# Nanobody design against a Thermoplasmata DUF2129 protein

The target is a DUF2129 domain-containing protein from Thermoplasmata, possibly a single domain of it. Its site spans a β-sheet surface and the neighboring helices and loops.

Target sequence: MVVKEIVGRHRYILFYTNEMGKNEIVRRIKKYGDSIKLAFYNGKYGIVKIPHKEKEQVIGFLRNVGIETIKTSGTIKKLKKLISSSLQA

Starting nanobody: QVQLQESGGGLVQPGGSLRLSCAASGDSLSRLTTGWYRQAPGHQRELVAVKFRGGSTSYTESVKGRFTISRDNARKMVYLQMNSLKPEDTAVYYCNADDIIGGSSSLRLTSYWGQGTQVTVSS

Structure prediction before any mutation:
């Protein structure tokens, strides 16, 4: 049985790592626990989905593992637009 | 614009220490995220240490407790103190500075890199 524990607000966090490998990203974020999901990664920018109430905790964790956060949003679409604008530069 | 120049690399015995220096010229470092990366032959470049513009630091697990990043904004210097060096630390070490500018509808990243300095840990 799969139970959705909390039907609450989610947030998306945009981060960058300057060419860290995807497997290394996954390895680092799994140390936080199961509530953080990698939703996008292109080798430079990434997006994680997290429960709203864990936002500051996740930001602190990512910093501690060498991942700099840039911005949060309620939608992944907004963050993907930002990534696209950066790649056109 | 920022130009970066590393120094302080060399040959050292296992257990030894080295201090890498990165001299910046051009714009101020104060709003930049600065860091050290390394690349060994046959491997991808990896983050070693970062000092975020807010002042916090982070290290890759294999160097934690042995390496210390620091920065002197007035002198435009970034340092990496490397203690208890191991053969696995052998690599070219690069200084990096990132300028991330984000508005409500746009995002720009400009990265600056030095030329690298060789660190070799061998008996």
């Amino acid at each position: 049985m799969v139970v959705k524990e909390i039907v609450g607000r989610h947030r998306y966090i945009l981060f960058y790592t300057n060419e860290m490998g995807k497997n290394e990203i996954v390895r680092r974020i799994k140390k936080y626990g199961d509530s953080i999901k990698l939703a996008f990664y292109n080798g430079k920018y990434g997006i994680v989905k997290i429960p709203h109430k864990e936002k500051e905790q996740v930001i602190g964790f990512l910093r501690n593992v060498g991942i700099e956060t840039i911005k949060t949003s309620g939608t992944i679409k907004k963050l993907k637009k930002l990534i696209s604008s950066s790649l056109q530069a | 614009q920022v130009q970066l120049q590393e120094s302080g690399g060399g040959l050292v015995q296992p257990g030894g220490s080295l201090r890498l220096s990165c001299a910046a010229s051009g714009d101020s470092l104060s709003r930049l995220t600065t860091g050290w990366y390394r690349q060994a032959p046959g491997h991808q470049r990896e983050l070693v240490a970062v000092k975020f513009r807010g002042g916090s630091t982070s290290y890759t697990e294999s160097v934690k407790g042995r390496f210390t990043i620091s920065r002197d904004n007035a002198r435009k210097m970034v340092y990496l103190q490397m203690n208890s060096l191991k053969p696995e630390d052998t690599a070219v070490y690069y200084c990096n500075a990132d300028d991330i500018i984000g508005g409500s509808s746009s995002l720009r990243l400009t990265s600056y890199w030095g030329q690298g300095t060789q660190v070799t840990v061998s008996s």

Initially, the binder's CDR3 places L107 among target Y45, I70, L82 and S86, and D98 and I100 against target Y16. Binder T33 in CDR1 and F52 in CDR2 meet target E68. Below, target residues are labeled as such, and all others are the binder's. All structures and binding changes here are a model's predictions, not observations.

## S56->G

With S56->G in CDR2, the nanobody is a poorer predicted binder, so the start remains the working design. S56 only grazes target R63, and the variant cannot be placed reliably, leaving the drop unexplained by contacts.

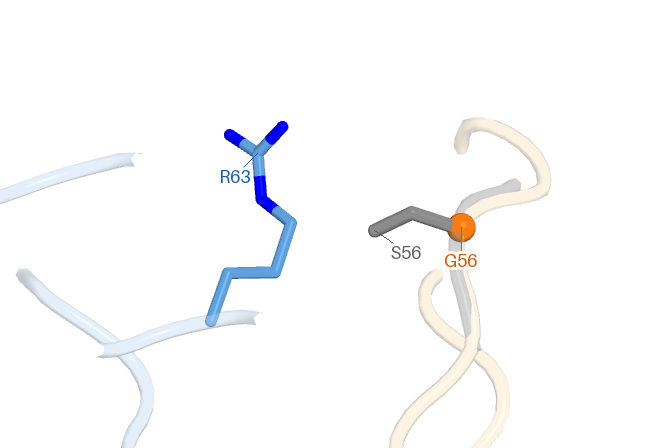
S56->G overlaid on the earlier pose near target R63, with the old side chain gray, the new orange and the target blue. Only one of the repeated predictions is pictured each time, with dashes for its possible hydrogen bonds; a bond that most other predictions lack is treated as absent in the text.

## G54->H, S58->R, G102->V, S106->T

Together, G54->H, S58->R, G102->V and S106->T are predicted to be helpful and enter the working design. Three small residues that offered little now reach the surface: H54 meets target R63 and E68, R58 lies against target M20 and G66, and V102 covers target I70. The added packing plausibly outweighs bringing R58 near the positive charge of target R28. T106 stays peripheral.

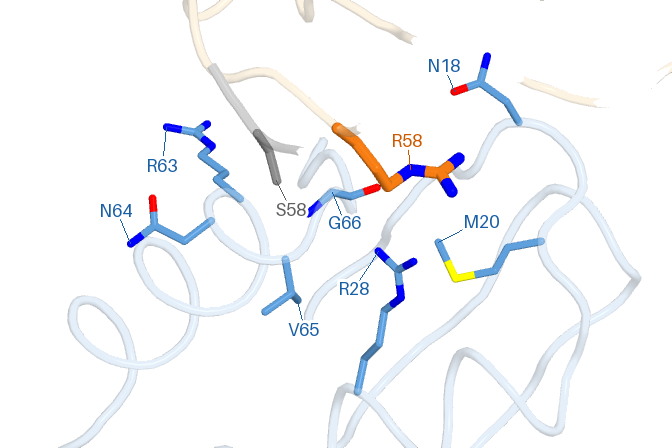
S58->R, with target residues including M20, R28 and G66.

## R53->K

R53->K is predicted to be harmless but brings no gain, and is not kept. Lysine preserves arginine's salt bridge to target E68, suggesting that either positive side chain serves at this CDR2 position.

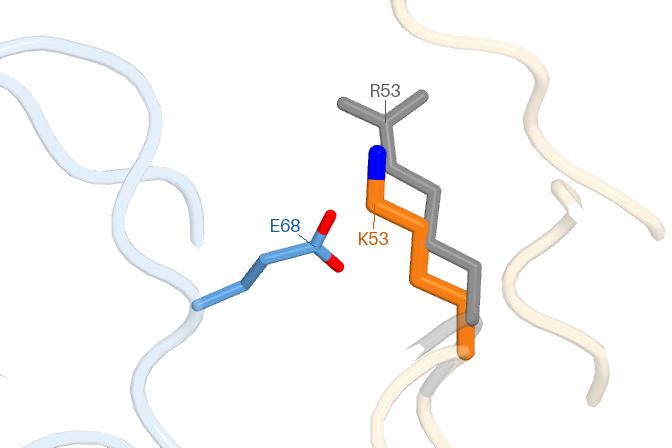
R53->K beside target E68.

## H54->E, R58->L, D98->W, R108->M

The design with H54->E, R58->L, D98->W and R108->M scores about level with the working design and is set aside. E54 pairs with target R63, L58 shifts to target N64, W98 rests on target Y16, and M108 reaches target L87 and A89. Losses may offset these contacts: R53 gives up its salt bridge to target E68, and L107 its backbone hydrogen bond to target S85.

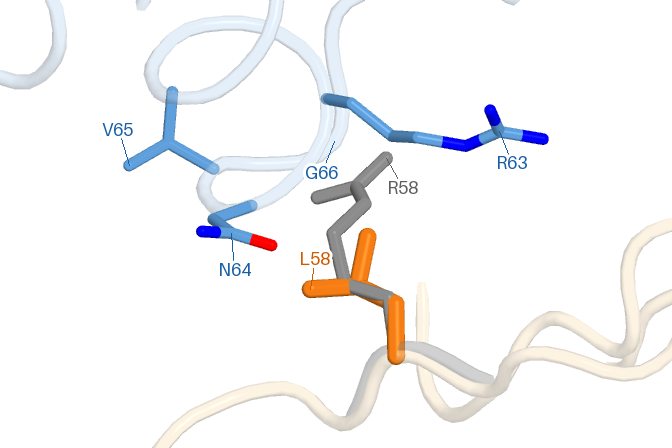
R58->L near target R63 to G66, with the old binder overlaid on the new pose.

## F52->T

F52->T in CDR2 gives a better predicted binder and is carried forward. Phenylalanine lay against target G66 and E68, and threonine keeps only the first contact. The smaller side chain may let the binder settle differently: V50 now meets target N18 as Y37 loses its hydrogen bond there, and the G103 backbone bonds to target K71.

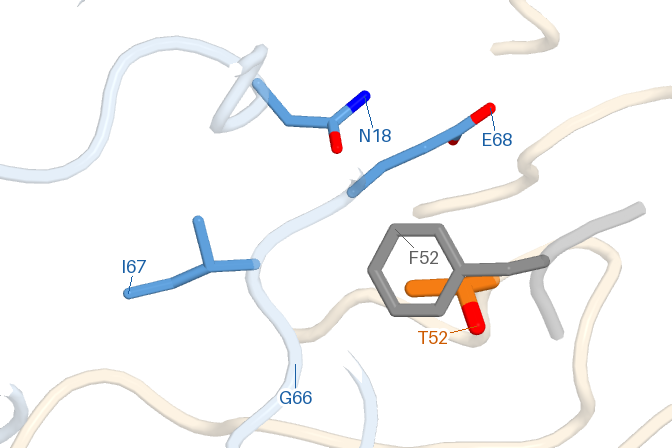
F52->T with target N18, G66, I67 and E68.

## G103->T

G103->T in CDR3 is predicted to be advantageous and joins the working design. The backbone hydrogen bond to target K71 gives way to light contact with target K71 and L82, while L107 gains packing against target I83. Threonine may act indirectly, by restricting the loop's shape.

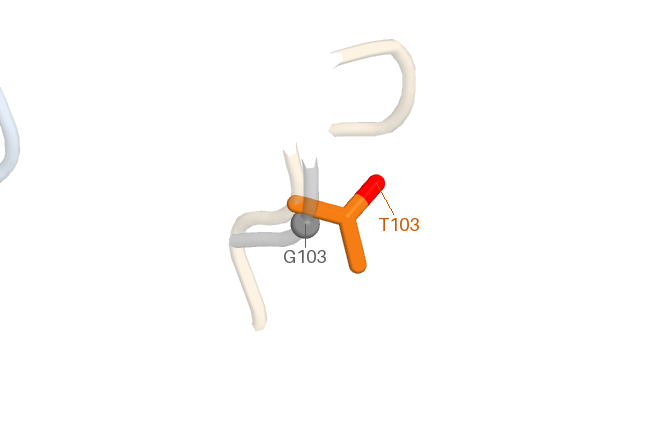
G103->T, with no target residue close enough to draw.

## H54->Q, N96->Y, L109->M

Combining H54->Q, N96->Y and L109->M scores below the working design, which stands. Q54 still lies against target R63 and adds target E68, Y96 turns a faint contact with target N18 into a hydrogen bond, and M109 covers target Y16 and K44 as leucine did. These contacts do not explain the decline.

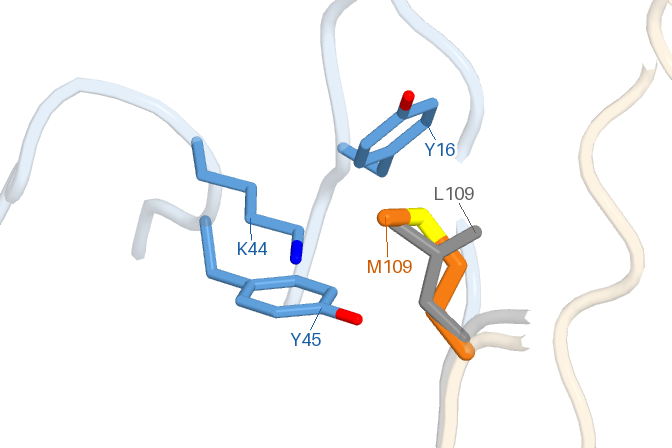
L109->M with target Y16, K44 and Y45.

## R58->A, T103->S, S105->G, T106->G

The set R58->A, T103->S, S105->G and T106->G is predicted to be very damaging and is dropped. Alanine cannot reproduce the hydrogen bond from R58 to the target N18 backbone, or its packing against target M20. The other three positions had little contact, but adjacent glycines may loosen CDR3, where L107 loses target I83. Either effect could contribute.

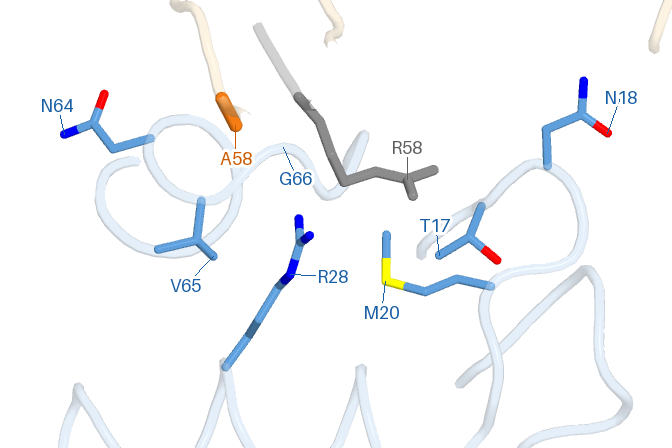
R58->A, with target residues including N18, M20 and R28.

## T33->A, H54->D, S105->G

By the model, T33->A, H54->D and S105->G make the nanobody far less likely to bind, and none is kept. D54 forms a salt bridge with target R63, but A33 loses threonine's hydrogen bond to target E68. S56 also loses its bond to the target R63 backbone, and R58 moves from target N18 and M20 to target V65 and G66. The new charge pair apparently cannot make up for the wider rearrangement.

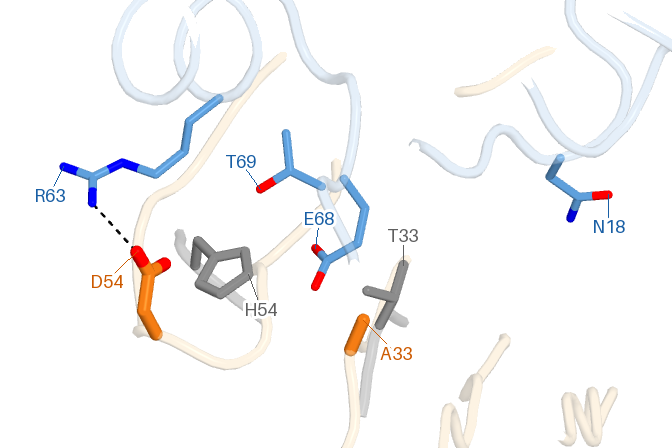
H54->D and T33->A with target N18, R63, E68 and T69.

## T33->S, T103->R, S104->T

T33->S, T103->R and S104->T are predicted to be harmful together, leaving the working design unchanged. Serine retains a hydroxyl but not the hydrogen bond to target E68, and L107 slips off target I83. Positions 103 and 104 only skim the target before and after, and no single cause is isolated.

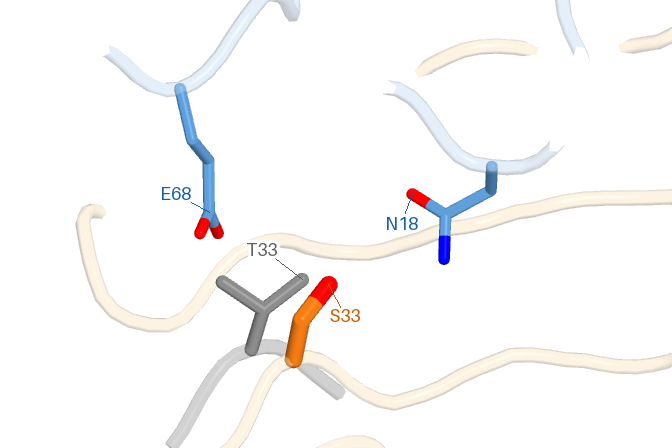
T33->S with target N18 and E68.

## S28->D, S56->G, D98->L

A design carrying S28->D, S56->G and D98->L scores above the working design and replaces it. D98 hydrogen-bonded to target Y16 and N18, whereas leucine packs against the tyrosine, whose ring plausibly suits a nonpolar partner. L109 also gains target Y45. D28 makes no lasting contact, and G56 gives up serine's bond to the target R63 backbone. S56->G was unfavorable alone, so its cost is either outweighed here or dependent on context.

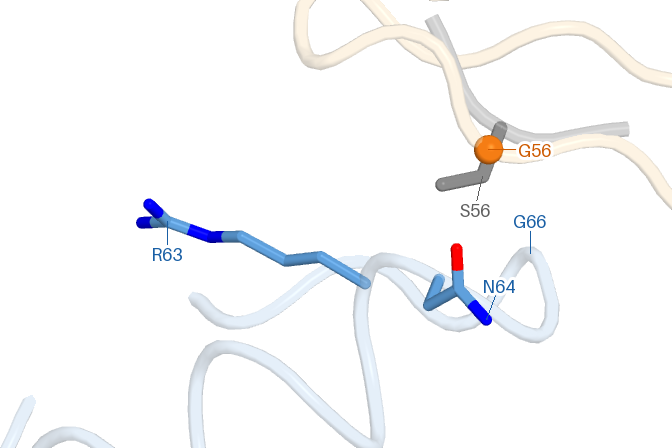
S56->G with target R63, N64 and G66.

## R58->F, L98->G, S105->A

R58->F, L98->G and S105->A yield a much poorer predicted binder and are discarded. No reliable complex emerges, so only the old contacts offer clues. Phenylalanine cannot supply the R58 side chain's hydrogen bond to target N18, and glycine removes the side chain covering target Y16. S105 had little contact to lose.

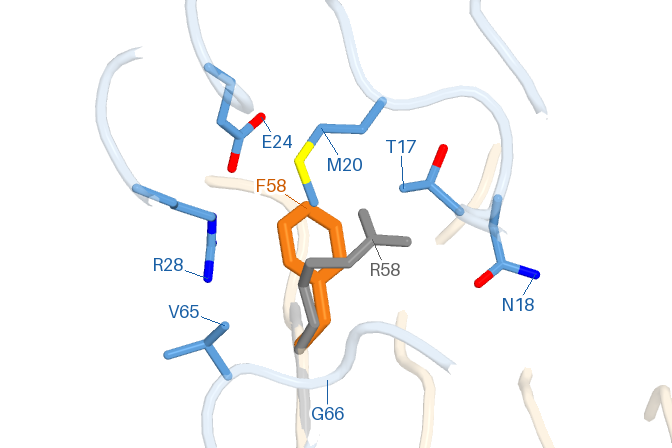
R58->F overlaid on the earlier pose, near target N18, M20 and R28.

## T33->H, V102->Y, S104->Y, L107->M

With T33->H, V102->Y, S104->Y and L107->M, the design scores far below the working design and is not adopted. Its placement is uncertain. V102 and L107 previously shared target I70 and L82, so a bulky tyrosine and a flexible methionine may disrupt that hydrophobic fit. Replacing T33 could also disturb the contact with target E68.

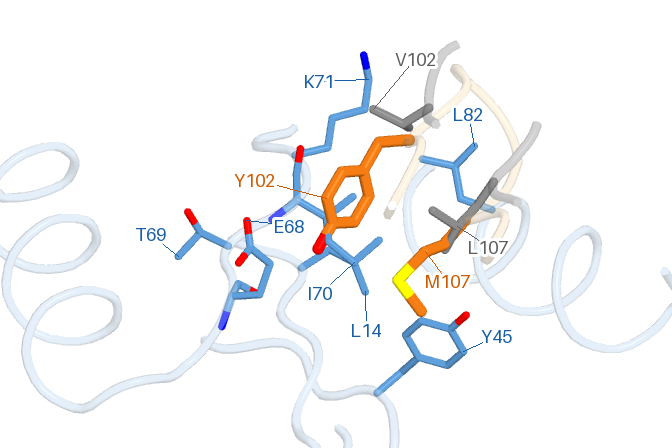
V102->Y and L107->M overlaid on the earlier pose, near target Y45, I70 and L82.

## S105->I

S105->I is predicted to be tolerated, without a gain, and serine stays. Both side chains merely brush target L82 and S85, so the added hydrophobic bulk seems to find little use at this part of CDR3.

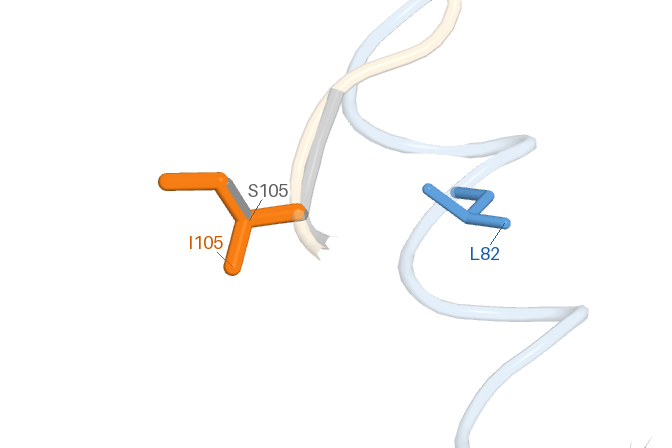
S105->I beside target L82.

## L32->Y

L32->Y leaves the nanobody about as likely to bind, by the model, and is not retained. Neither residue at this CDR1 position holds a contact with the target. Elsewhere, R58 loses its packing against target R28 at no evident cost.

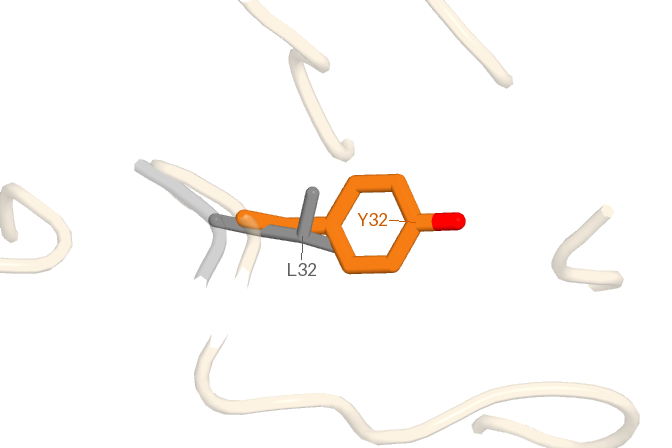
L32->Y, with no target residue within drawing range.

## T33->A, G55->E, S105->I

T33->A, G55->E and S105->I produce a better predicted binder, which becomes the working design. A33 gives up the hydrogen bond to target E68, but the R53 backbone gains one to that residue. E55 stays clear of the target, and I105, neutral on its own, remains marginal. The gain may reflect CDR2 adjusting around target E68, though T33->A also appeared in a much poorer design and cannot be credited alone.

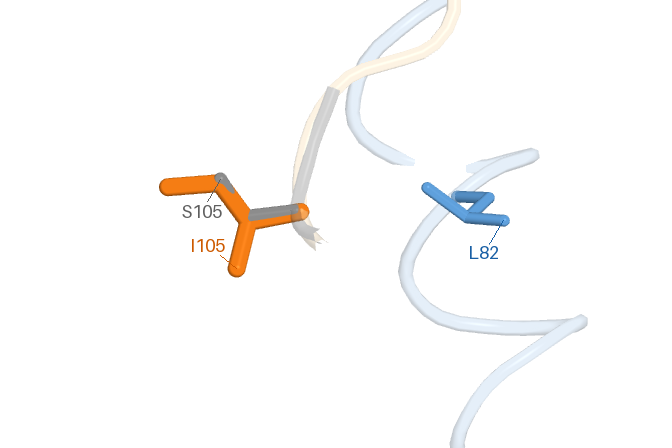
S105->I next to target L82.

## T103->V, S104->N, L107->F, L109->F

The changes T103->V, S104->N, L107->F and L109->F are predicted to be severely harmful and are left behind. The model finds no dependable binding arrangement. L107 had nestled among target Y45, I70, L82 and S86, with L109 against target Y16 and Y45. Rigid aromatic rings may be too large for these spaces, although the two peripheral changes could also matter.

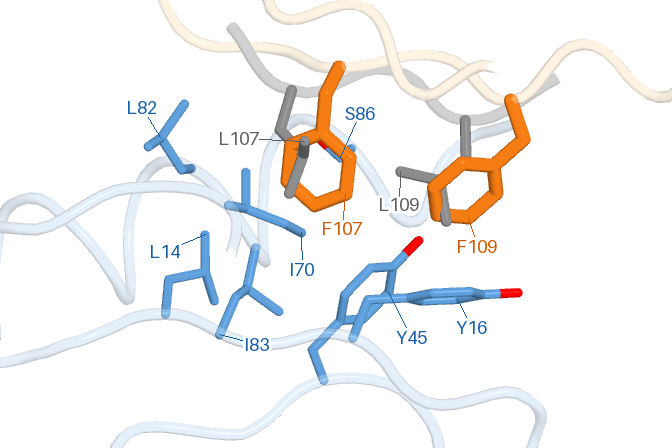
L107->F and L109->F overlaid on the earlier pose, near target Y16, Y45, I70 and L82.

## A33->H, G56->D, T57->Y, T103->Y

A33->H, G56->D, T57->Y and T103->Y score far below the working design and are not kept. H33 hydrogen-bonds to target E68, but R53 loses its backbone bond there, and T52 comes away from target G66 and E68. Histidine may be displacing CDR2. The other changes offer little in return: D56 only grazes target R63, and neither tyrosine finds a stable partner.

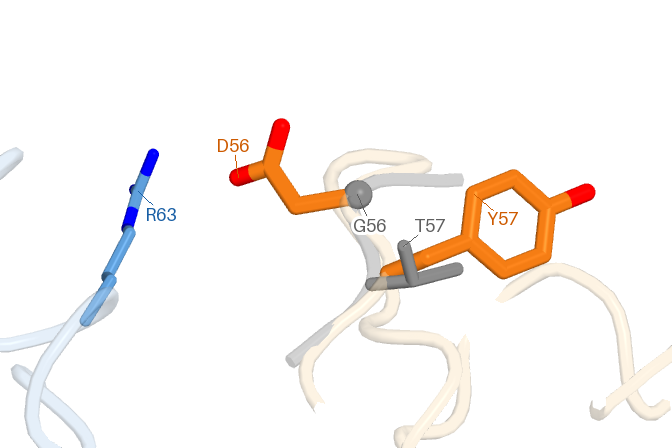
G56->D and T57->Y near target R63, with the old binder overlaid on the new pose.

## The resulting design

The best design overall is the one formed by adding T33->A, G55->E and S105->I, and it is a far better predicted binder than the start. It also carries S28->D, F52->T, G54->H, S56->G, S58->R, D98->L, G102->V, G103->T and S106->T.

Final sequence: QVQLQESGGGLVQPGGSLRLSCAASGDDLSRLATGWYRQAPGHQRELVAVKTRHEGTRYTESVKGRFTISRDNARKMVYLQMNSLKPEDTAVYYCNALDIIVTSITLRLTSYWGQGTQVTVSS

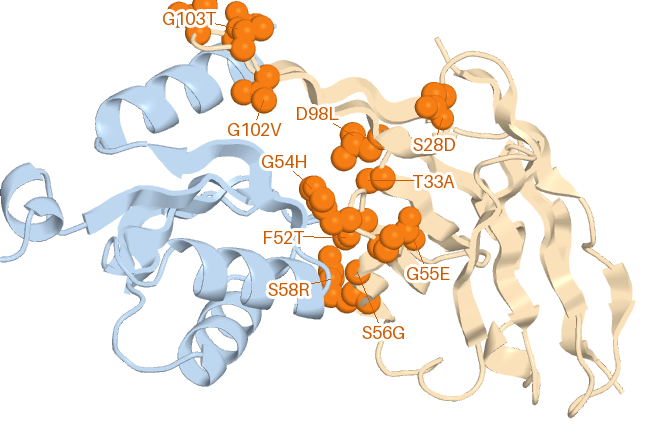
The final complex, with the target pale blue, the binder pale orange and side chains that differ from the start as orange spheres.

## What this target wants

The predictions favor medium-sized aliphatic side chains in CDR3. L98 and L109 cover target Y16, I100 and V102 meet target I70, and L107 sits among target Y45, I70 and L82 while its backbone bonds to target S85 and S86.

In CDR2 they favor polar residues: a compact T52 against target G66, a positive charge at 53 for target E68, H54 against target R63, and R58 reaching target N18 and M20. Most of these preferences are inferred from grouped changes, with only threonine at 52 and at 103 predicted to help in isolation. Positions 32 and 105 tolerate the larger residues tried.

The predictions disfavor combinations that put aromatic rings at 102, 107 or 109, histidine at 33, or new glycines in CDR3. They also suggest avoiding a new salt bridge or hydrogen bond that comes at the expense of the existing CDR2 contacts.